The target is an archaeal clan AA aspartic protease, possibly a single domain of it.

Target sequence: MKGFFRLGSPIIELKIEGRKVEALLDTGFNGHILLPNSIIQELGLDQIGISDYVTASGDNSFTKVYAGKILFLEEEIEVPILSTDADFALAGMELFDSCKIMIERKKEIVEVVKSR

Starting antibody Fv, numbered sequentially along each chain: VH: DVQLQESGPSLVKPSQTLSLTCSVTGDSIRSSLNSWIRKFPGNRLEYMGFVLGYGYTRYNPSLKSRISITRDTSKNQYYLDLNSVTTEDTATYYCANNAGRYWGQGTLVTVSA VL: DIVLTQSPATLSVTPGNSVSLSCRASQSVENVLHWYQQKSHESPRLLIKYASTLLSGIPSRFSGSGSGTDFTLSINSVETEDFGMYFCQQNNGQAITFGGGTKLEIK

The predicted pose of the binder on its target:
């Protein structure tokens, strides 16, 4: 899959339950997908639980976890989706577990392919 | 049509590992929430856990030290391993898809010496 | 874990009468509560999701209500095919849990 740059940041386009969603490719996000609550509600995604995590300050934090079907590298897969109050989506490293990611900042190239 | 079928032993000895297979047809486990639920004698249900197509799992905390749910997407199968079983693990085991939308017929597993 | 307490444990009813089954959560599950039916020798069947949303193909005599901690499944004019076990389930905790069930039986 090919992405693009927007304002110096790498973006990929995901299709989540048939809806196109632009997501920031975030190597610092250690999950699959973080999605705005408004989009989760628009798509009617099913809640599959809650997740706890510890912030850098050591405080516990919780967010709702949803399940959603995405089209990723020509495959339809069911992945966990975390919710956010922010108005942008993230694609994290768990989504890319079996992938190569190529980013050339000067040429504004973003590519994601299956490893091997 | 989506169909699920459990398979595995009907009798397991205490301290052994209970291993079950769910075979799925009519849908891909890659694009599904693939769960295991069991029903004890006396009609009590317990949600054991699930695996998503990418390998993400969630387990019932009461089972976390003993349970493993895995999948093989090339065979369209997912699996339950429950270690160190006791007679209290005697139950009918169900596989279910999409959080209970589709169910297998269930398989009775008896744990006895 | 969120404990779901169902009452009564057994409910005897003459066909044609209406019934209500209770599910109470030990803490708020918001609306993330689902109802299942299990008849003898059958697998569970999802009836209602998110407290009140009836699944396609489920008879309209079934309805659900409630939010937070107190939930009700209602069956208007019970039919002979409705006898069996009814379970509530929640997905708003760290563990997915079921209630203990209500057996609906002929009076």

Nothing here was tested in the lab: the structures and all effects on binding are computed predictions.

The first variant combined light-chain Y50R, N91Y and Q94N, and its predicted affinity was much lower than that of the starting design. Y50, in CDR-L2, had rested against target D46 and hydrogen-bonded to both D46 and the backbone of Q47, while N91 and Q94 in CDR-L3 only grazed the target. The variant could not be placed reliably, so there were no new contacts to read. Losing the tyrosine is a plausible cause, but the three changes could not be separated.

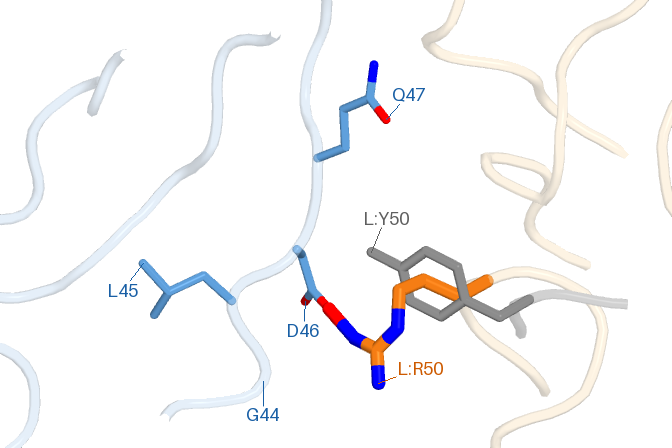
Light-chain Y50R near target G44, L45, D46 and Q47, with the old side chain gray, the new one orange and the target blue. Throughout, dashed lines are the polar contacts of just the one model drawn; some don't hold up in repeat predictions, and the text doesn't count them.

Heavy-chain S31W gave a poorer predicted binder than the running best, still the starting design. This CDR-H1 serine had sat against target E76. Tryptophan kept that contact and reached I77, and neighboring heavy-chain S32 gained a backbone hydrogen bond to E78. The added contacts did not explain the decline, though a large ring may be awkward beside a charged glutamate.

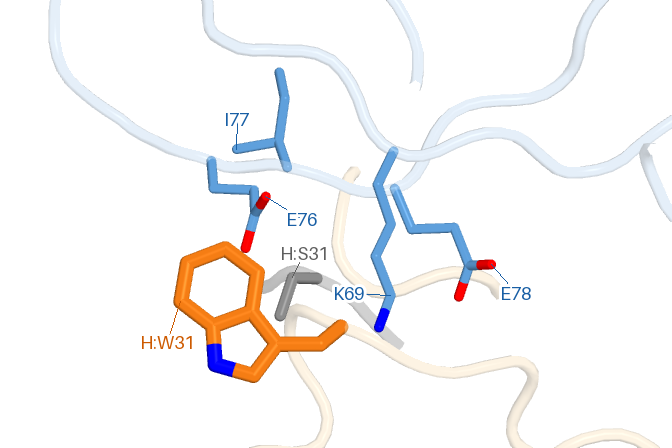
Heavy-chain S31W with target K69, E76, I77 and E78.

With light-chain N91H alone, predicted affinity was lower. The asparagine had only brushed target Q47, I48 and G49, whereas the histidine variant made backbone hydrogen bonds with Q47 and G49. These look favorable and leave the result unexplained.

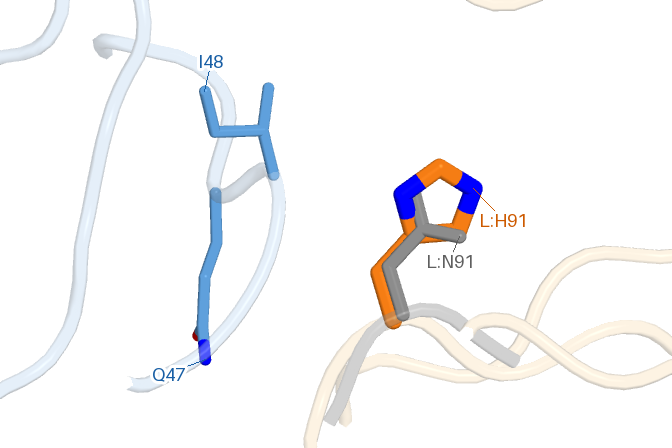
Light-chain N91H beside target Q47 and I48.

Heavy-chain Y54F and Y56H, together with light-chain G93R, made a much poorer predicted binder. In CDR-H2, Y54 had leaned on target I77 and L95, and Y56 on H32 and P80. G93 in CDR-L3 had lain at the edge of contact with target G49 and I50. No dependable binding arrangement emerged. Disturbed aromatic packing or an arginine crowding the glycine's place could each have contributed.

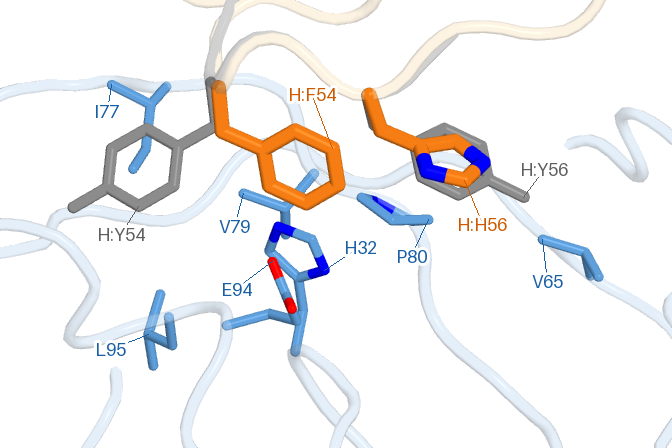
Heavy-chain Y54F and Y56H laid onto the earlier design's pose, with target H32, V65, I77, V79, P80, E94 and L95.

Predicted affinity was much lower for light-chain V32T. The CDR-L1 valine had nestled against target Q47, and with threonine the model could not settle on a complex. The two side chains have nearly the same shape, with a hydroxyl replacing a methyl, so this spot may need a nonpolar surface even though its partner is a glutamine.

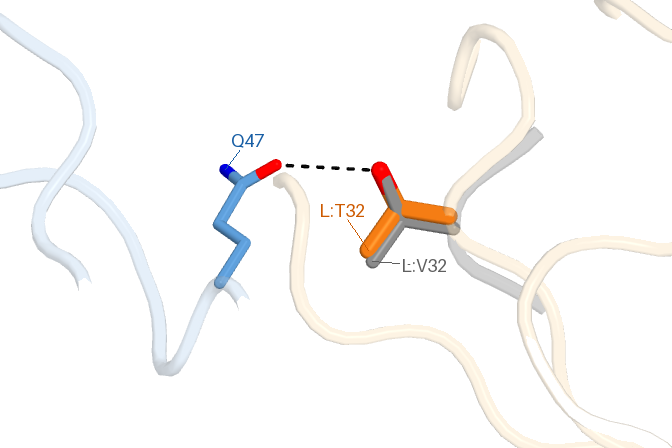
Light-chain V32T next to target Q47.

Heavy-chain Y56L produced a much poorer predicted binder. The tyrosine had covered target H32 and P80, while the leucine variant's position on the target was uncertain. Flat aromatic rings stack well on proline and histidine, and a shorter, branched side chain probably could not stand in. The starting design remained the running best.

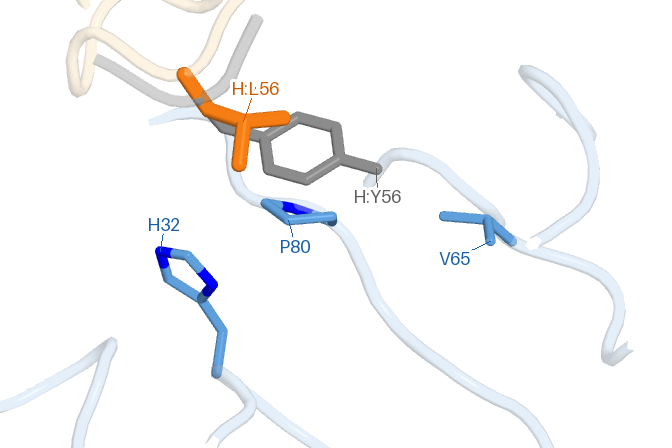
Heavy-chain Y56L with target H32, V65 and P80.

Light-chain Q94Y raised the predicted affinity and became the running best. Glutamine had only skimmed target I50 and F62, but tyrosine packed against I50. A ring meeting an isoleucine may have helped in this background, although one modest contact was thin evidence for a real need for tyrosine.

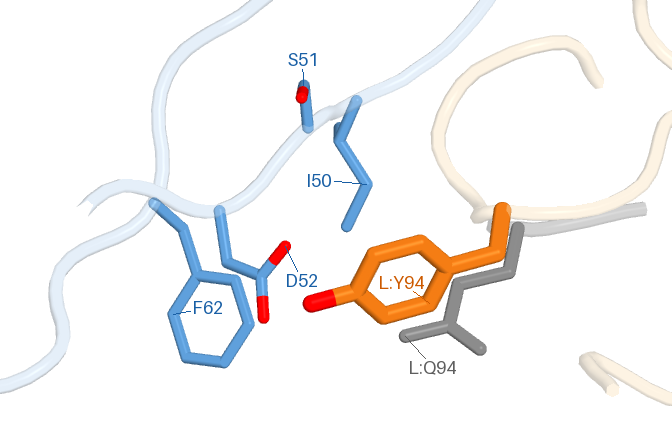
Light-chain Q94Y among target I50, S51, D52 and F62.

Next came heavy-chain S31G with light-chain Y50W and Y94F, a much poorer predicted binder. In the running best, S31 touched target K69, Y50 hydrogen-bonded to D46 and the Q47 backbone, and Y94 lay against I50. The variant yielded no trustworthy complex. Tryptophan lacks the hydroxyl of Y50 and glycine can loosen a loop, but no single change could be blamed.

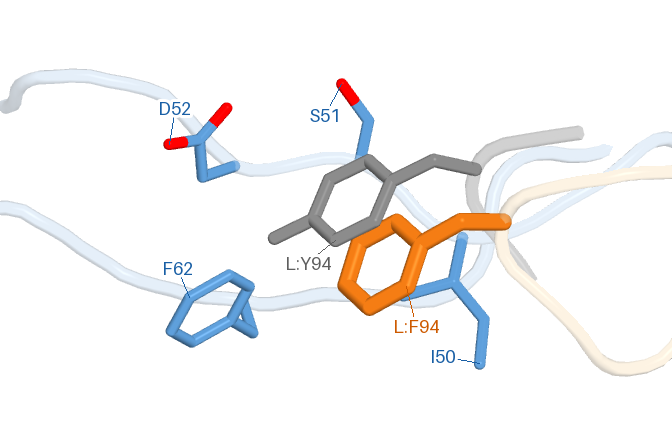
Light-chain Y94F with target I50, S51, D52 and F62.

Predicted affinity was much higher with heavy-chain R30L, which joined Q94Y in the running best. The CDR-H1 arginine had formed a salt bridge with target E75 and a backbone-to-backbone hydrogen bond with E78. Leucine gave up the salt bridge, kept the backbone bond and packed against E75 and I77. Nearby, a backbone bond to E78 passed from heavy-chain G53 to Y54, which also gained contact with target H32 and a hydrogen bond to the L95 backbone. An exposed salt bridge is often worth little because water competes for both charges. Covering the nonpolar part of this target strand, and letting CDR-H2 resettle, was probably worth more.

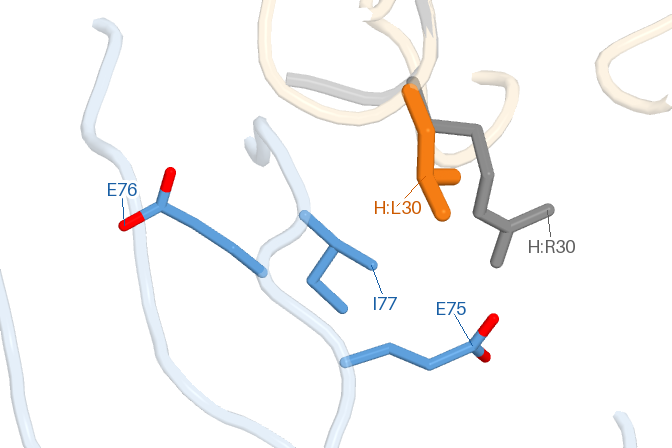
Heavy-chain R30L beside target E75, E76 and I77.

Heavy-chain Y54S and A99N plus light-chain N91S gave a better predicted binder, and all three were carried forward. Serine 54 gave up the tyrosine's contacts with target H32, I77 and L95, but kept the V79 contact and the backbone pairing with E78, and added another hydrogen bond to the E78 backbone. In CDR-H3, A99 had scarcely reached target D46, whereas asparagine hydrogen-bonded to it. Light-chain N91 had by now been hydrogen-bonding to Q47; serine retained a backbone bond there and paired with the backbone of G49. Light-chain Y50 also regained its packing against D46. Small polar residues seemed to suit these strand edges and the aspartate, but the credit belonged to the set.

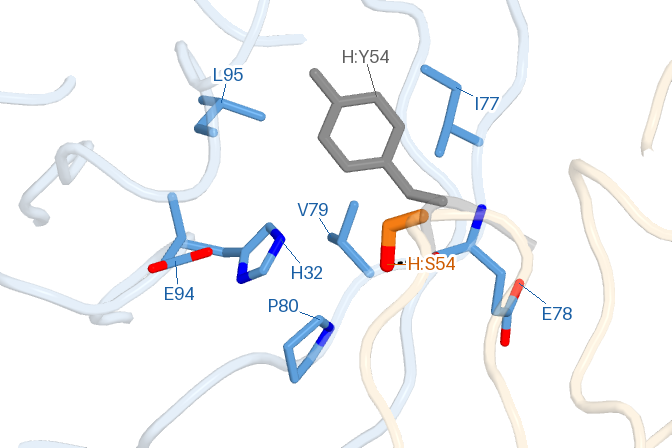
Heavy-chain Y54S with target H32, I77, E78, V79, P80, E94 and L95.

On that background, heavy-chain S54K lowered the predicted affinity. The serine's hydrogen bonds to target E78 and its contact with V79 were lost, and lysine lay against I77 instead. A long, charged side chain apparently fitted less well beside this strand than a short hydroxyl.

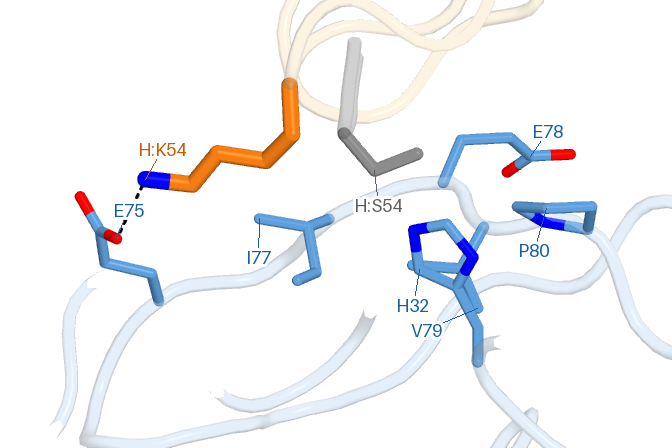
Heavy-chain S54K with target H32, E75, I77, E78, V79 and P80.

Light-chain Y94Q, restoring the original residue, left predicted affinity about the same, and the running best stood. Tyrosine was by then only grazing target I50. Glutamine packed against it, while heavy-chain N99 lost its hydrogen bond to D46. The tyrosine's earlier advantage therefore seemed to depend on the surrounding sequence.

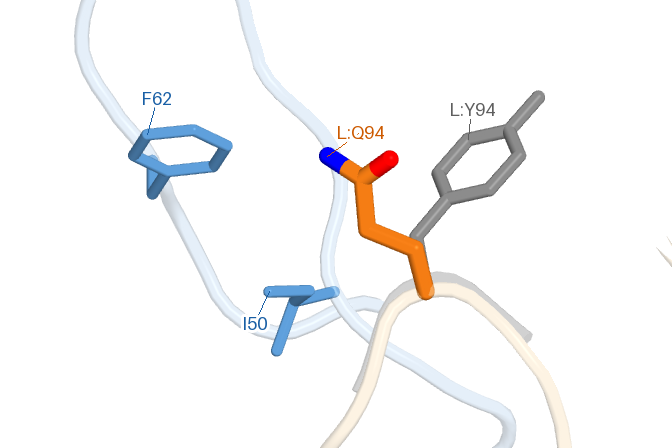
Light-chain Y94Q near target I50 and F62.

Light-chain Y94I was a comparable predicted binder and was not kept. Like the tyrosine, isoleucine made only glancing contact with target I50, and it brushed F62 too. Position 94 appeared to have become peripheral and tolerant.

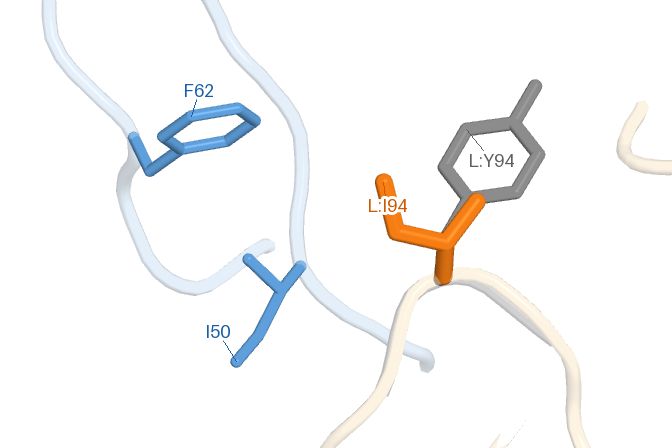
Light-chain Y94I near target I50 and F62.

Predicted affinity was also essentially unchanged by light-chain S91M, so serine stayed. Methionine kept the backbone bond to target Q47 and exchanged the G49 pairing for packing against I48. Elsewhere in the light chain, K49 formed a salt bridge with target D46 and Y94 reached S51 and D52, but D46 lost its hydrogen bond from heavy-chain N99 and its packing with light-chain Y50. The gains and losses may have canceled.

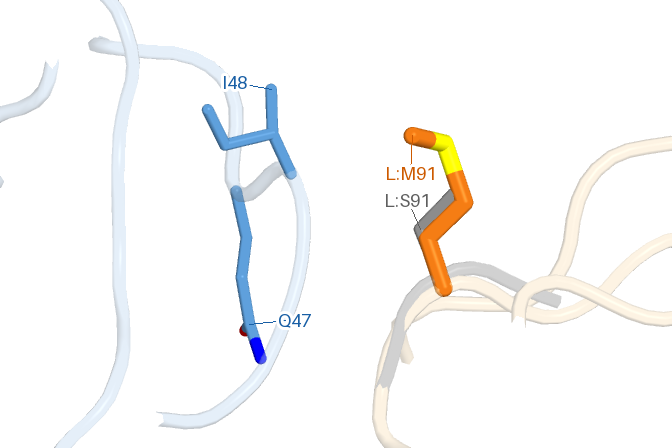
Light-chain S91M beside target Q47 and I48.

Combining heavy-chain L30T, S54K and Y56F gave a poorer predicted binder. Threonine kept the leucine's contacts with target E75, I77 and E78. Lysine lost the serine's extra hydrogen bond to E78 but kept the backbone pairing and the V79 contact, touched I77 and L95, and formed a salt bridge with D97. Phenylalanine stayed on P80 and added H32, and heavy-chain G53 regained its backbone bond to E78. These richer contacts did not account for the decline. S54K had been unfavorable alone and may have contributed, while the other two changes were not isolated.

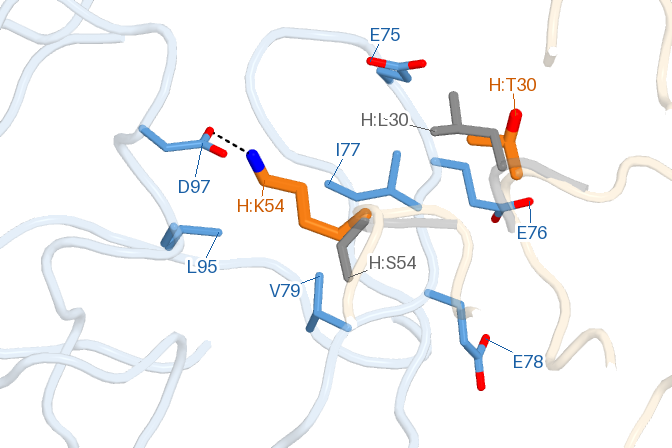
Heavy-chain S54K and L30T with target E75, E76, I77, E78, V79, L95 and D97.

The best design overall carried heavy-chain R30L, Y54S and A99N and light-chain N91S and Q94Y. It was a much better predicted binder than the start, with a confidently modeled interface.

Final sequence: VH: DVQLQESGPSLVKPSQTLSLTCSVTGDSILSSLNSWIRKFPGNRLEYMGFVLGSGYTRYNPSLKSRISITRDTSKNQYYLDLNSVTTEDTATYYCANNNGRYWGQGTLVTVSA VL: DIVLTQSPATLSVTPGNSVSLSCRASQSVENVLHWYQQKSHESPRLLIKYASTLLSGIPSRFSGSGSGTDFTLSINSVETEDFGMYFCQQSNGYAITFGGGTKLEIK

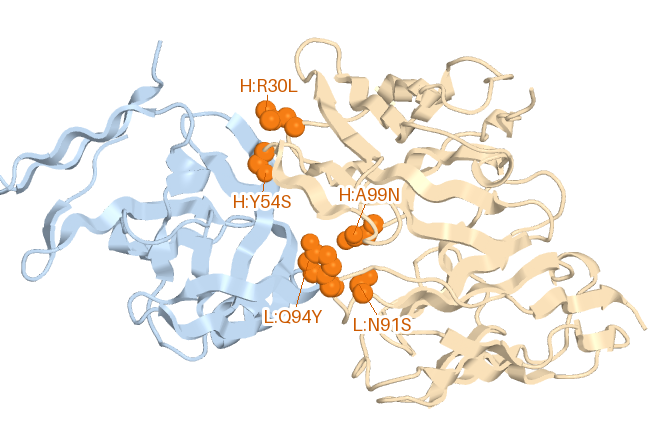
The final complex, with the target pale blue, the binder pale orange and the side chains that differ from the start as orange spheres.

For this target, the predictions favor a binder that holds two stretches. Along the E75 to P80 strand, they favor leucine over arginine at heavy-chain 30 to cover E75 and I77, with backbone hydrogen bonds to E78 from positions 30 and 54. They also favor small residues at heavy-chain 31 and 54 and a tyrosine ring at 56 over P80. Heavy-chain L52 lay along the same strand but was never varied.

Around target D46 to I50, they favor keeping the hydrogen-bonding light-chain Y50, though it was only changed in combinations, and nonpolar light-chain V32 against Q47. Heavy-chain N99 at D46 and light-chain S91 along the target backbone were favored as part of a set. Light-chain 91 also accepted methionine, and 94 eventually accepted glutamine or isoleucine. The remaining contacts went untested: heavy-chain L33 and F50 on I48, heavy-chain R58 at the I50 backbone, light-chain N92 at Q47 and light-chain E30 at K64.

The predictions argue against tryptophan at heavy-chain 31, lysine at 54 and leucine at 56, and against threonine at light-chain 32 and histidine at 91. An added salt bridge or a larger contact area was no guarantee of higher predicted affinity.